# Shaping a nanobody against archaeal Pcc1

The target was the transcription factor Pcc1 from a Candidatus Woesearchaeota archaeon, or possibly one domain of it.

Target sequence: MRYKAIFQVEGNQELLYKCLSQEQDKKDRFELKIRKRPKMLEIIMLADDHIALKAITNSMSKMLELYERLEKIEL

The site lay mainly on helices, with a little adjoining strand and loop, and mixed hydrophobic with polar side chains. The binder was a 116-residue nanobody with three variable loops, CDR1, CDR2 and CDR3.

Starting sequence: QVQLQESGGGLVQPGGSLRLSCAASGDTSGIALRGWYRQSPGKQRELVATITKQGDGAHVYSVKGRFTISRENAKNAWYLQMNSLKPEDTGVYYCHAFGFLGFESWGQGTQVTVSS

Computed backbone of the complex, before any changes:
């Protein structure tokens, strides 16, 4: 059974896009796709099973936590 | 599977500088973000700076302009140059590695003390 999870981050997320674009890769059990749109960043996670789904969504949530702390600074 | 070792901490007067180094060993191919955290006495560990695989660094506001994160790809190492140090920068500094699929590793910490 295959899964797709989509996270949407509102706003112009240029730094987040740069960070995640470097991680766009197909792995044995999951795939990460990033689409930068004018008013949001779309994070598409494809997983081959529920174990892979849990792993990639947990990892993405941690990345977003780290990014949120940085968003409060000027780069 | 990744082990991190900090170095370069110490005692320095206000306005002084220190350079922290983090050396990584083991399988580093899965690391997505490399960074530095610090923990002041009685406070939570906080993010200081992070750097991407391509060398794009970011710093929290309180250290912007004083601290610079950098890395050396060939040595599996990253650095925190700390200038214009203040007493509030005192704490234990930890290097940190984060990768997808729950991969996370911490160094043991190095003490930085800014005091007259």
């Amino acid at each position: 059974m295959r899964y797709k999870a989509i996270f949407q981050v509102e706003g112009n997320q240029e730094l987040l896009y740069k960070c995640l674009s470097q991680e766009q890769d197909k792995k044995d059990r999951f795939e990460l796709k990033i689409r930068k749109r004018p008013k949001m960043l779309e994070i598409i996670m494809l997983a081959d099973d529920h174990i892979a789904l849990k792993a990639i969504t947990n990892s993405m949530s941690k990345m977003l936590e780290l990014y949120e702390r940085l968003e409060k600074i000027e780069l | 599977q990744v082990q991190l070792q900090e170095s370069g901490g110490g005692l320095v007067q206000p306005g002084g500088s220190l350079r922290l180094s983090c050396a990584a060993s083991g399988d580093t191919s899965g690391i997505a973000l490399r960074g530095w955290y610090r923990q002041s006495p009685g406070k939570q560990r906080e993010l200081v700076a992070t750097i991407t695989k391509q060398g794009d660094g970011a710093h929290v506001y309180s250290v912007k302009g004083r601290f610079t994160i950098s890395r050396e790809n060939a040595k599996n190492a990253w650095y925190l140059q700390m200038n214009s140090l203040k007493p509030e920068d005192t704490g234990v500094y930890y290097c940190h590695a984060f990768g997808f699929l729950g991969f996370e590793s911490w160094g043991q910490g190095t003490q930085v003390t800014v005091s007259s």

Residues are numbered sequentially along each chain, not by an antibody scheme. All structures and binding effects here were computed, and none was measured. Each candidate carried one or more swaps in the binder and was compared with the template, the best design up to that point. The first template was the starting nanobody, which could not be placed reliably on the target.

## 1. Phe98Asp

Phe98Asp in CDR3 was expected to hurt binding. It traded an aromatic ring for a small acid, but neither version had a trustworthy pose, so no contact could explain the result. The swap was dropped.

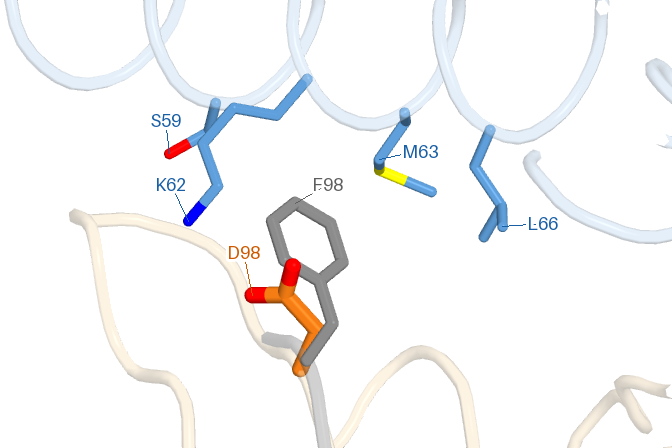
Phe98Asp near target Ser59, Lys62, Met63 and Leu66, with the old side chain gray, the new one orange and target residues blue. The close-ups each come from a single predicted structure, whose polar contacts are dashed; the description keeps to bonds found in a majority of the models.

## 2. Lys53Asn

Lys53Asn in CDR2 was expected to make little difference. Removing the positive charge left the nanobody's placement unresolved, and the template kept its lysine.

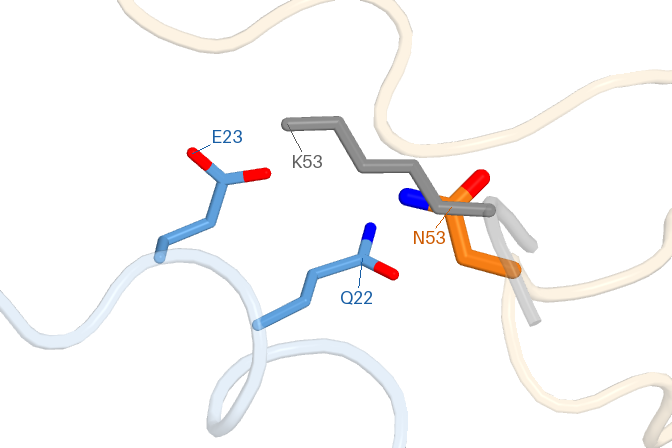
Lys53Asn beside target Gln22 and Glu23.

## 3. Gly99His

With Gly99His in CDR3, predicted binding stayed about level. The complex was uncertain with or without the added ring, and glycine stayed.

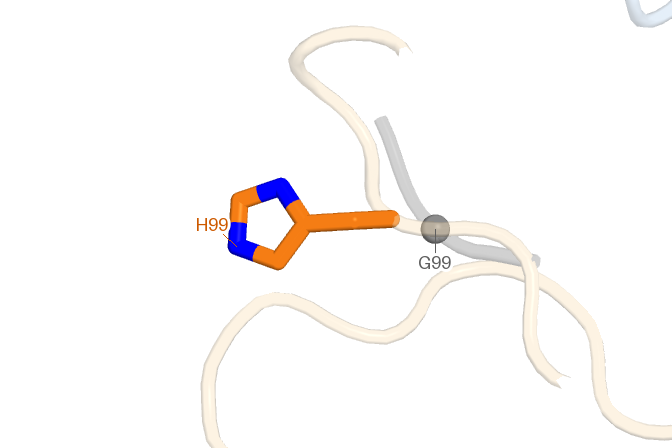
Gly99His, with no target residue close enough to draw.

## 4. Ala32Thr and Phe103Asn

The candidate combining Ala32Thr in CDR1 with Phe103Asn in CDR3 was expected to be a stronger binder. A credible pose emerged, in which Thr32 hydrogen-bonded to target Glu23 and rested against target Met63. Threonine, with both a hydroxyl and a methyl group, plausibly suited these polar and nonpolar neighbors.

Asn103 made no lasting contact, but could have acted through the loop's shape, so neither swap earned sole credit. Both entered the template.

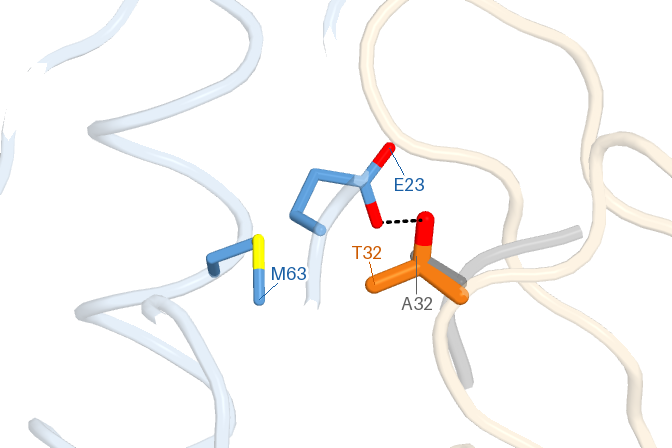
Ala32Thr with target Glu23 and Met63.

## 5. Phe100Tyr and Leu101Asn

Together, Phe100Tyr and Leu101Asn in CDR3 were expected to hurt badly. Phe100 had nestled among target Glu23, Leu32, Ile56, Ser59 and Met60. Leu101 had covered target Phe30, Ile56 and Ser59, and formed a backbone hydrogen bond to that serine.

After the swaps, no reliable pose remained. Both brought polar groups to a largely greasy patch, where shedding their water would probably be costly. The pair was discarded.

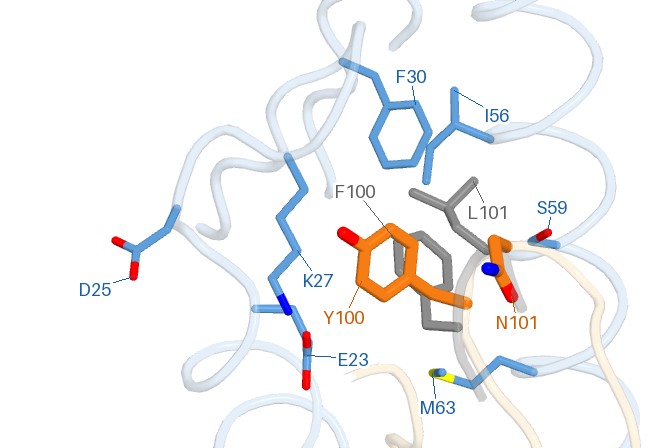
Phe100Tyr and Leu101Asn among target residues including Glu23, Phe30, Ile56, Ser59 and Met63.

## 6. Thr52Asn

Thr52Asn in CDR2 was expected to help. Threonine had only grazed target Cys19, whereas asparagine settled against it, perhaps because it reaches slightly farther. Binder Leu33 also gained contact with target Tyr67. This candidate became the template.

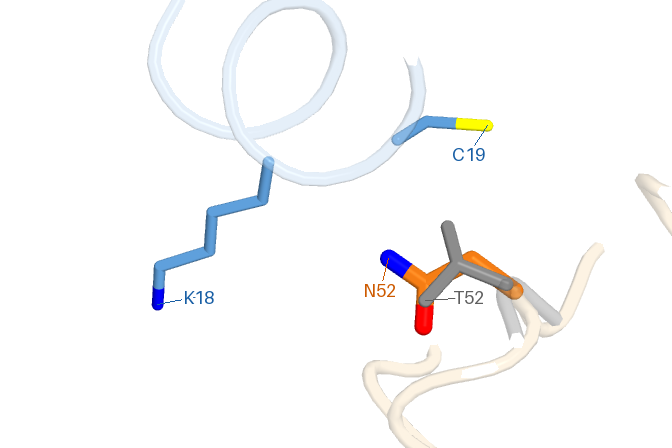
Thr52Asn next to target Lys18 and Cys19.

## 7. Gln54Arg, Gly57Pro and Ala58Gly

Three CDR2 swaps, Gln54Arg, Gly57Pro and Ala58Gly, gave what was expected to be a much weaker binder. Gln54 had lain against target Lys18 and Gln22, Gly57 had skimmed target Leu75, and Ala58 had met target Leu70. The new candidate could not be positioned with confidence.

Arginine might have been repelled by Lys18, or proline might have strained the loop, but the causes could not be separated. The template stood.

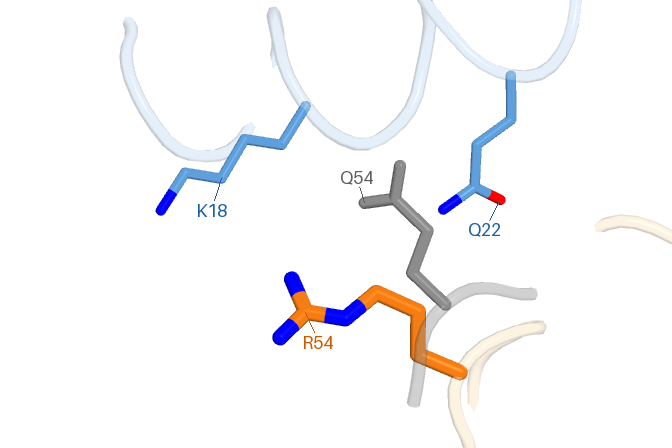
Gln54Arg near target Lys18 and Gln22.

## 8. Phe100Ala

On its own, Phe100Ala was expected to hurt severely. The ring had contacted target Glu23, Leu32, Ile56, Ser59, Met60 and Met63, and without it the pose became unreliable. A methyl group presumably could not fill that space. This single swap pointed to Phe100 as an anchor, and it was retained.

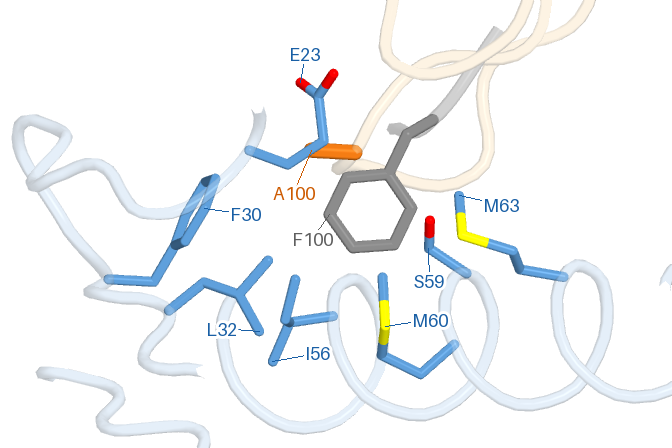
Phe100Ala amid target Glu23, Phe30, Leu32, Ile56, Ser59, Met60 and Met63.

## 9. Gln54Gly and Ala58Asn

Pairing Gln54Gly with Ala58Asn in CDR2 was expected to yield a far weaker binder. Position 54 went from resting on target Lys18 and Gln22 to merely brushing Gln22, while position 58 moved from target Leu70 to Leu15. Binder Phe100 picked up target Phe30, but binder Leu33 lost target Cys19.

An amide pressed against leucine may have been a poor match, though neither swap was tested alone. The candidate was set aside.

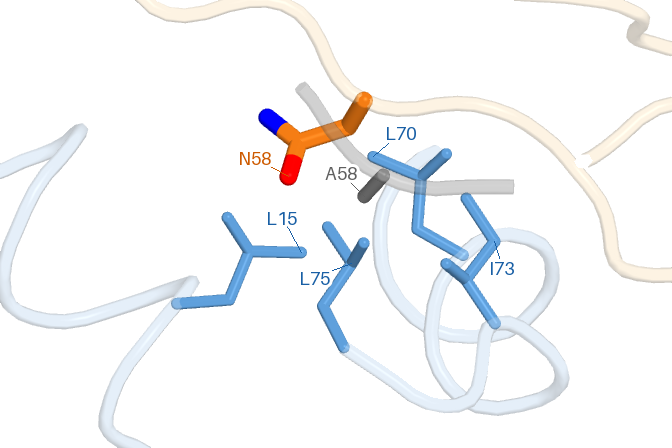
Ala58Asn with target Leu15, Leu70, Ile73 and Leu75.

## 10. Gly99Arg

Gly99Arg in CDR3 was expected to help. The contacts did not explain why: arginine, like glycine, scarcely reached target Ser59, while binder Thr50 and Asn52 lost their contacts with target Leu70 and Cys19, respectively. Arg99 joined the template.

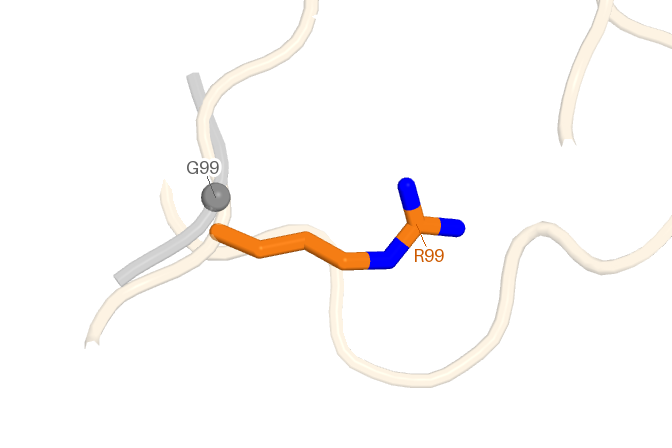
Gly99Arg, with no target residue near enough to be shown.

## 11. Thr32Arg, Asp56Trp and His59Phe

With Thr32Arg in CDR1 and Asp56Trp and His59Phe in CDR2, the candidate was expected to be a weaker binder. Arg32 replaced the hydrogen bond to target Glu23 with a salt bridge. Positions 56 and 59 had made only glancing contacts. Now Trp56 spread over target Leu15, Leu70, Glu71 and Lys72, while Phe59 met target Ile73 and formed a backbone hydrogen bond to Arg69.

The pose shifted, however. Despite further new contacts around target Arg69 to Glu71, binder Leu33 left target Cys19, and framework Leu47 left target Leu66 and Leu70. The gains apparently did not repay the displaced packing, and the swaps were rejected.

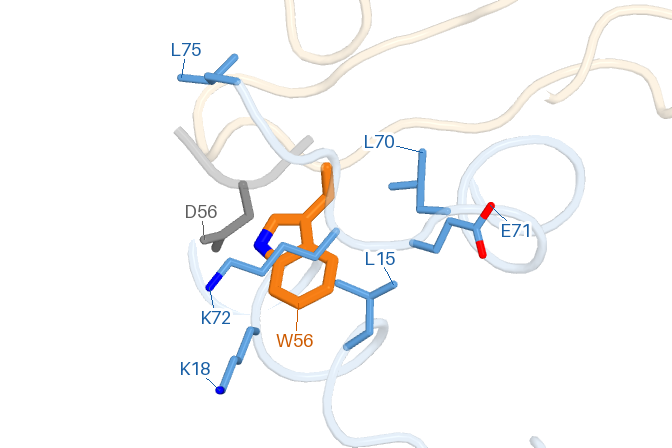
Asp56Trp near target Leu15, Lys18, Leu70, Glu71, Lys72 and Leu75.

## 12. Thr28Ile

Thr28Ile in CDR1 was expected to be roughly neutral. Neither residue touched the target consistently, so the extra hydrophobic surface probably had nothing to cover. The template was unchanged.

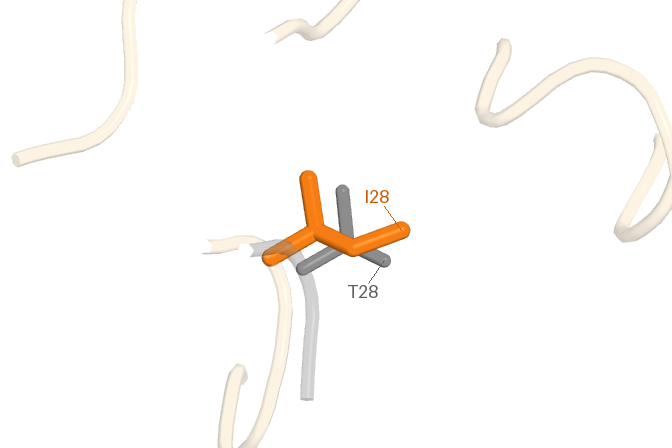
Thr28Ile, with no target residue within drawing range.

## 13. Thr32Val, Gly57Leu and Phe98Tyr

Thr32Val, Gly57Leu and Phe98Tyr, one swap in each loop, were expected to hurt greatly. Valine resembles threonine without the hydroxyl, and it kept target Met63 but lost the hydrogen bond to Glu23. Leu57 reached target Leu75, where glycine had made no stable contact. Tyr98 kept phenylalanine's contacts with target Lys62 and Met63, adding Leu66 and a hydrogen bond to the Ser59 backbone.

Binder Asp56 gained a salt bridge with target Lys18, but Leu47 again lost target Leu66. The two losses may have outweighed these gains. None of the swaps was kept.

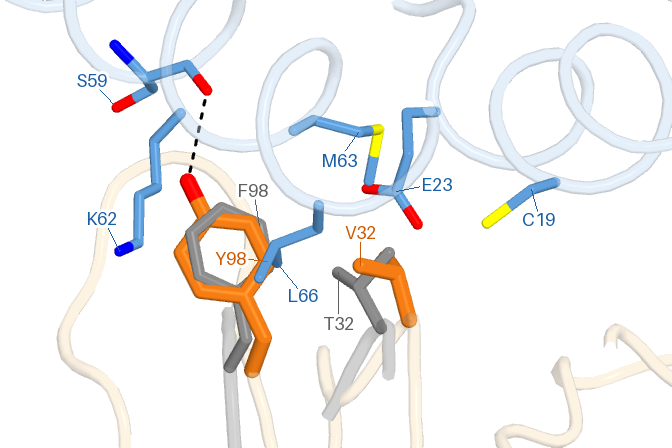
Phe98Tyr and Thr32Val with target Cys19, Glu23, Ser59, Lys62, Met63 and Leu66.

## 14. Thr32Asn, Asp56Lys and Gly57Met

A much weaker binder was expected from Thr32Asn in CDR1 with Asp56Lys and Gly57Met in CDR2. Asn32 preserved the hydrogen bond to target Glu23, so that bond was not enough to protect the candidate. Lys56 gave up aspartate's light contacts with target Leu15 and Lys18, possibly through charge repulsion, and Met57 only grazed target Glu74.

Binder Ala58 and Phe98 gained target Ile73 and Leu66, respectively, but the Leu33 contact with target Cys19 and the Leu47 contact with Leu66 both vanished. The template remained.

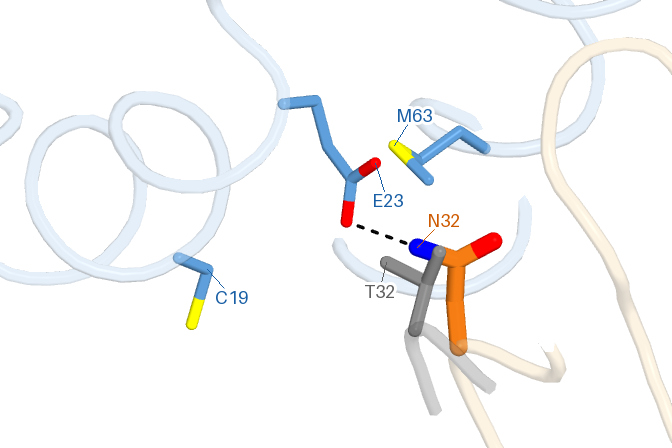
Thr32Asn beside target Cys19, Glu23 and Met63.

## 15. Leu33Gln and Thr50Ile

Leu33Gln in CDR1 with Thr50Ile in CDR2 was expected to hurt. Gln33 kept target Cys19 and added packing and a hydrogen bond with Tyr67. Ile50 lay against target Tyr67 and Leu70, where threonine had hardly reached Leu70.

These richer contacts did not account for the decline, although partly burying glutamine's amide may have cost more than its bond returned. Both swaps were dropped.

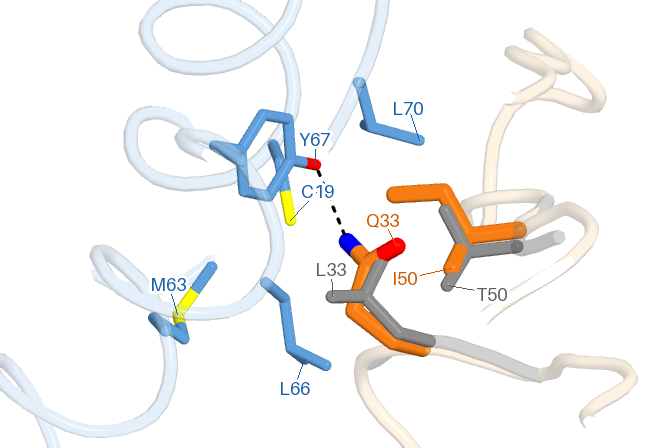
Leu33Gln and Thr50Ile with target Cys19, Met63, Leu66, Tyr67 and Leu70.

## 16. Leu33Lys, Gln54Tyr and Leu101Val

The candidate bearing Leu33Lys, Gln54Tyr and Leu101Val, spread across the three loops, was expected to be a far weaker binder. Leu33 had contacted target Cys19, Gln54 had contacted Gln22, and Leu101 had covered Phe30, Ala55 and Ile56. No dependable pose survived. A charge on a nonpolar surface, a bulky ring in CDR2 or valine's shorter reach could each have contributed, and all were discarded.

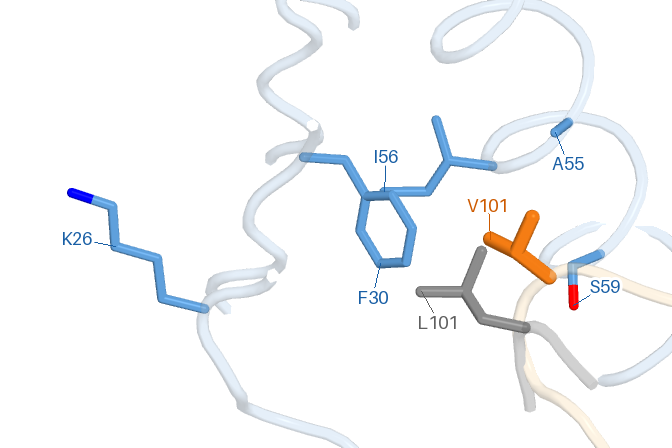
Leu101Val near target Lys26, Phe30, Ala55, Ile56 and Ser59.

## 17. Gln54Gly, Gly57Ala and Ala58Gly

Gln54Gly, Gly57Ala and Ala58Gly in CDR2 were together expected to help. Gly54 only brushed target Gln22, where glutamine had rested. Ala57 came into faint contact with target Leu15, and Gly58 skimmed Leu15 and Leu70 in place of alanine's firmer contact with Leu70.

Meanwhile, binder Thr50 regained target Leu70 and Asn52 regained Cys19, suggesting that a trimmer loop let its neighbors sit closer. Gln54Gly and Ala58Gly had each appeared in a much poorer candidate on an earlier template, so context evidently mattered. All three swaps were adopted.

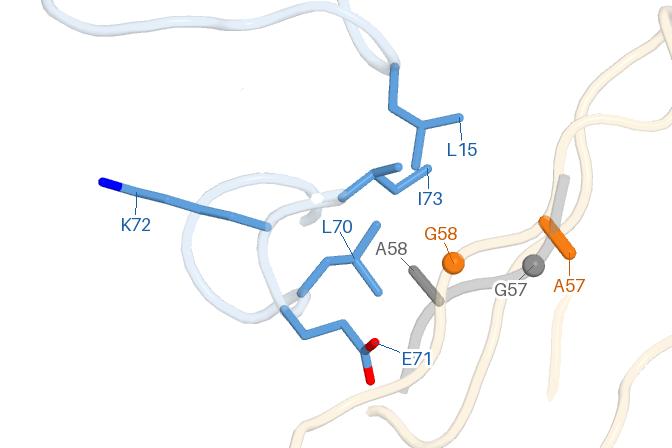
Ala58Gly and Gly57Ala near target Leu15, Leu70, Glu71, Lys72 and Ile73.

## What the predictions favor

Candidate 17 was the best overall, carrying Ala32Thr, Thr52Asn, Gln54Gly, Gly57Ala, Ala58Gly, Gly99Arg and Phe103Asn. It had a confidently modelled interface and was expected to be a far stronger binder than the start.

Final sequence: QVQLQESGGGLVQPGGSLRLSCAASGDTSGITLRGWYRQSPGKQRELVATINKGGDAGHVYSVKGRFTISRENAKNAWYLQMNSLKPEDTGVYYCHAFRFLGNESWGQGTQVTVSS

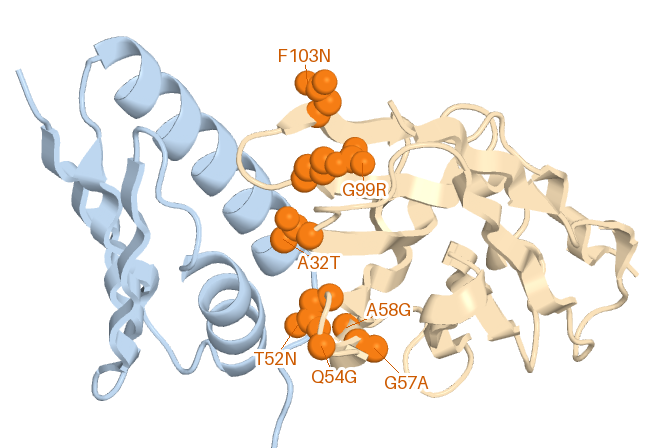
The final complex, with the target pale blue, the binder pale orange and side chains that differ from the start as orange spheres.

The predictions favored a hydrophobic anchor in CDR3: phenylalanine at 100, among target Leu32, Ile56, Met60 and Met63, and leucine at 101, over Phe30, Ala55 and Ile56 with a backbone bond to Ser59. Binder Phe98 extended this surface across target Lys62 and Met63. A second patch, target Cys19, Leu66, Tyr67 and Leu70, was covered by binder Leu33, Thr50 and Asn52 and framework Leu47 and Val60.

The polar edge was matched by threonine at 32 against target Glu23, lysine at 53 in a salt bridge with Glu23, and aspartate at 56 beside target Lys18. Small residues at 54, 57 and 58 were favored as a set, and arginine at 99 without a clear structural reason.

The predictions argued most directly against shrinking Phe100 or making Phe98 acidic. From combined swaps, they also cautioned against polar residues at 33, 100 and 101, bulky ones at 56 and 57, and new contacts that come at the price of pulling Leu33 or Leu47 off the target's helices.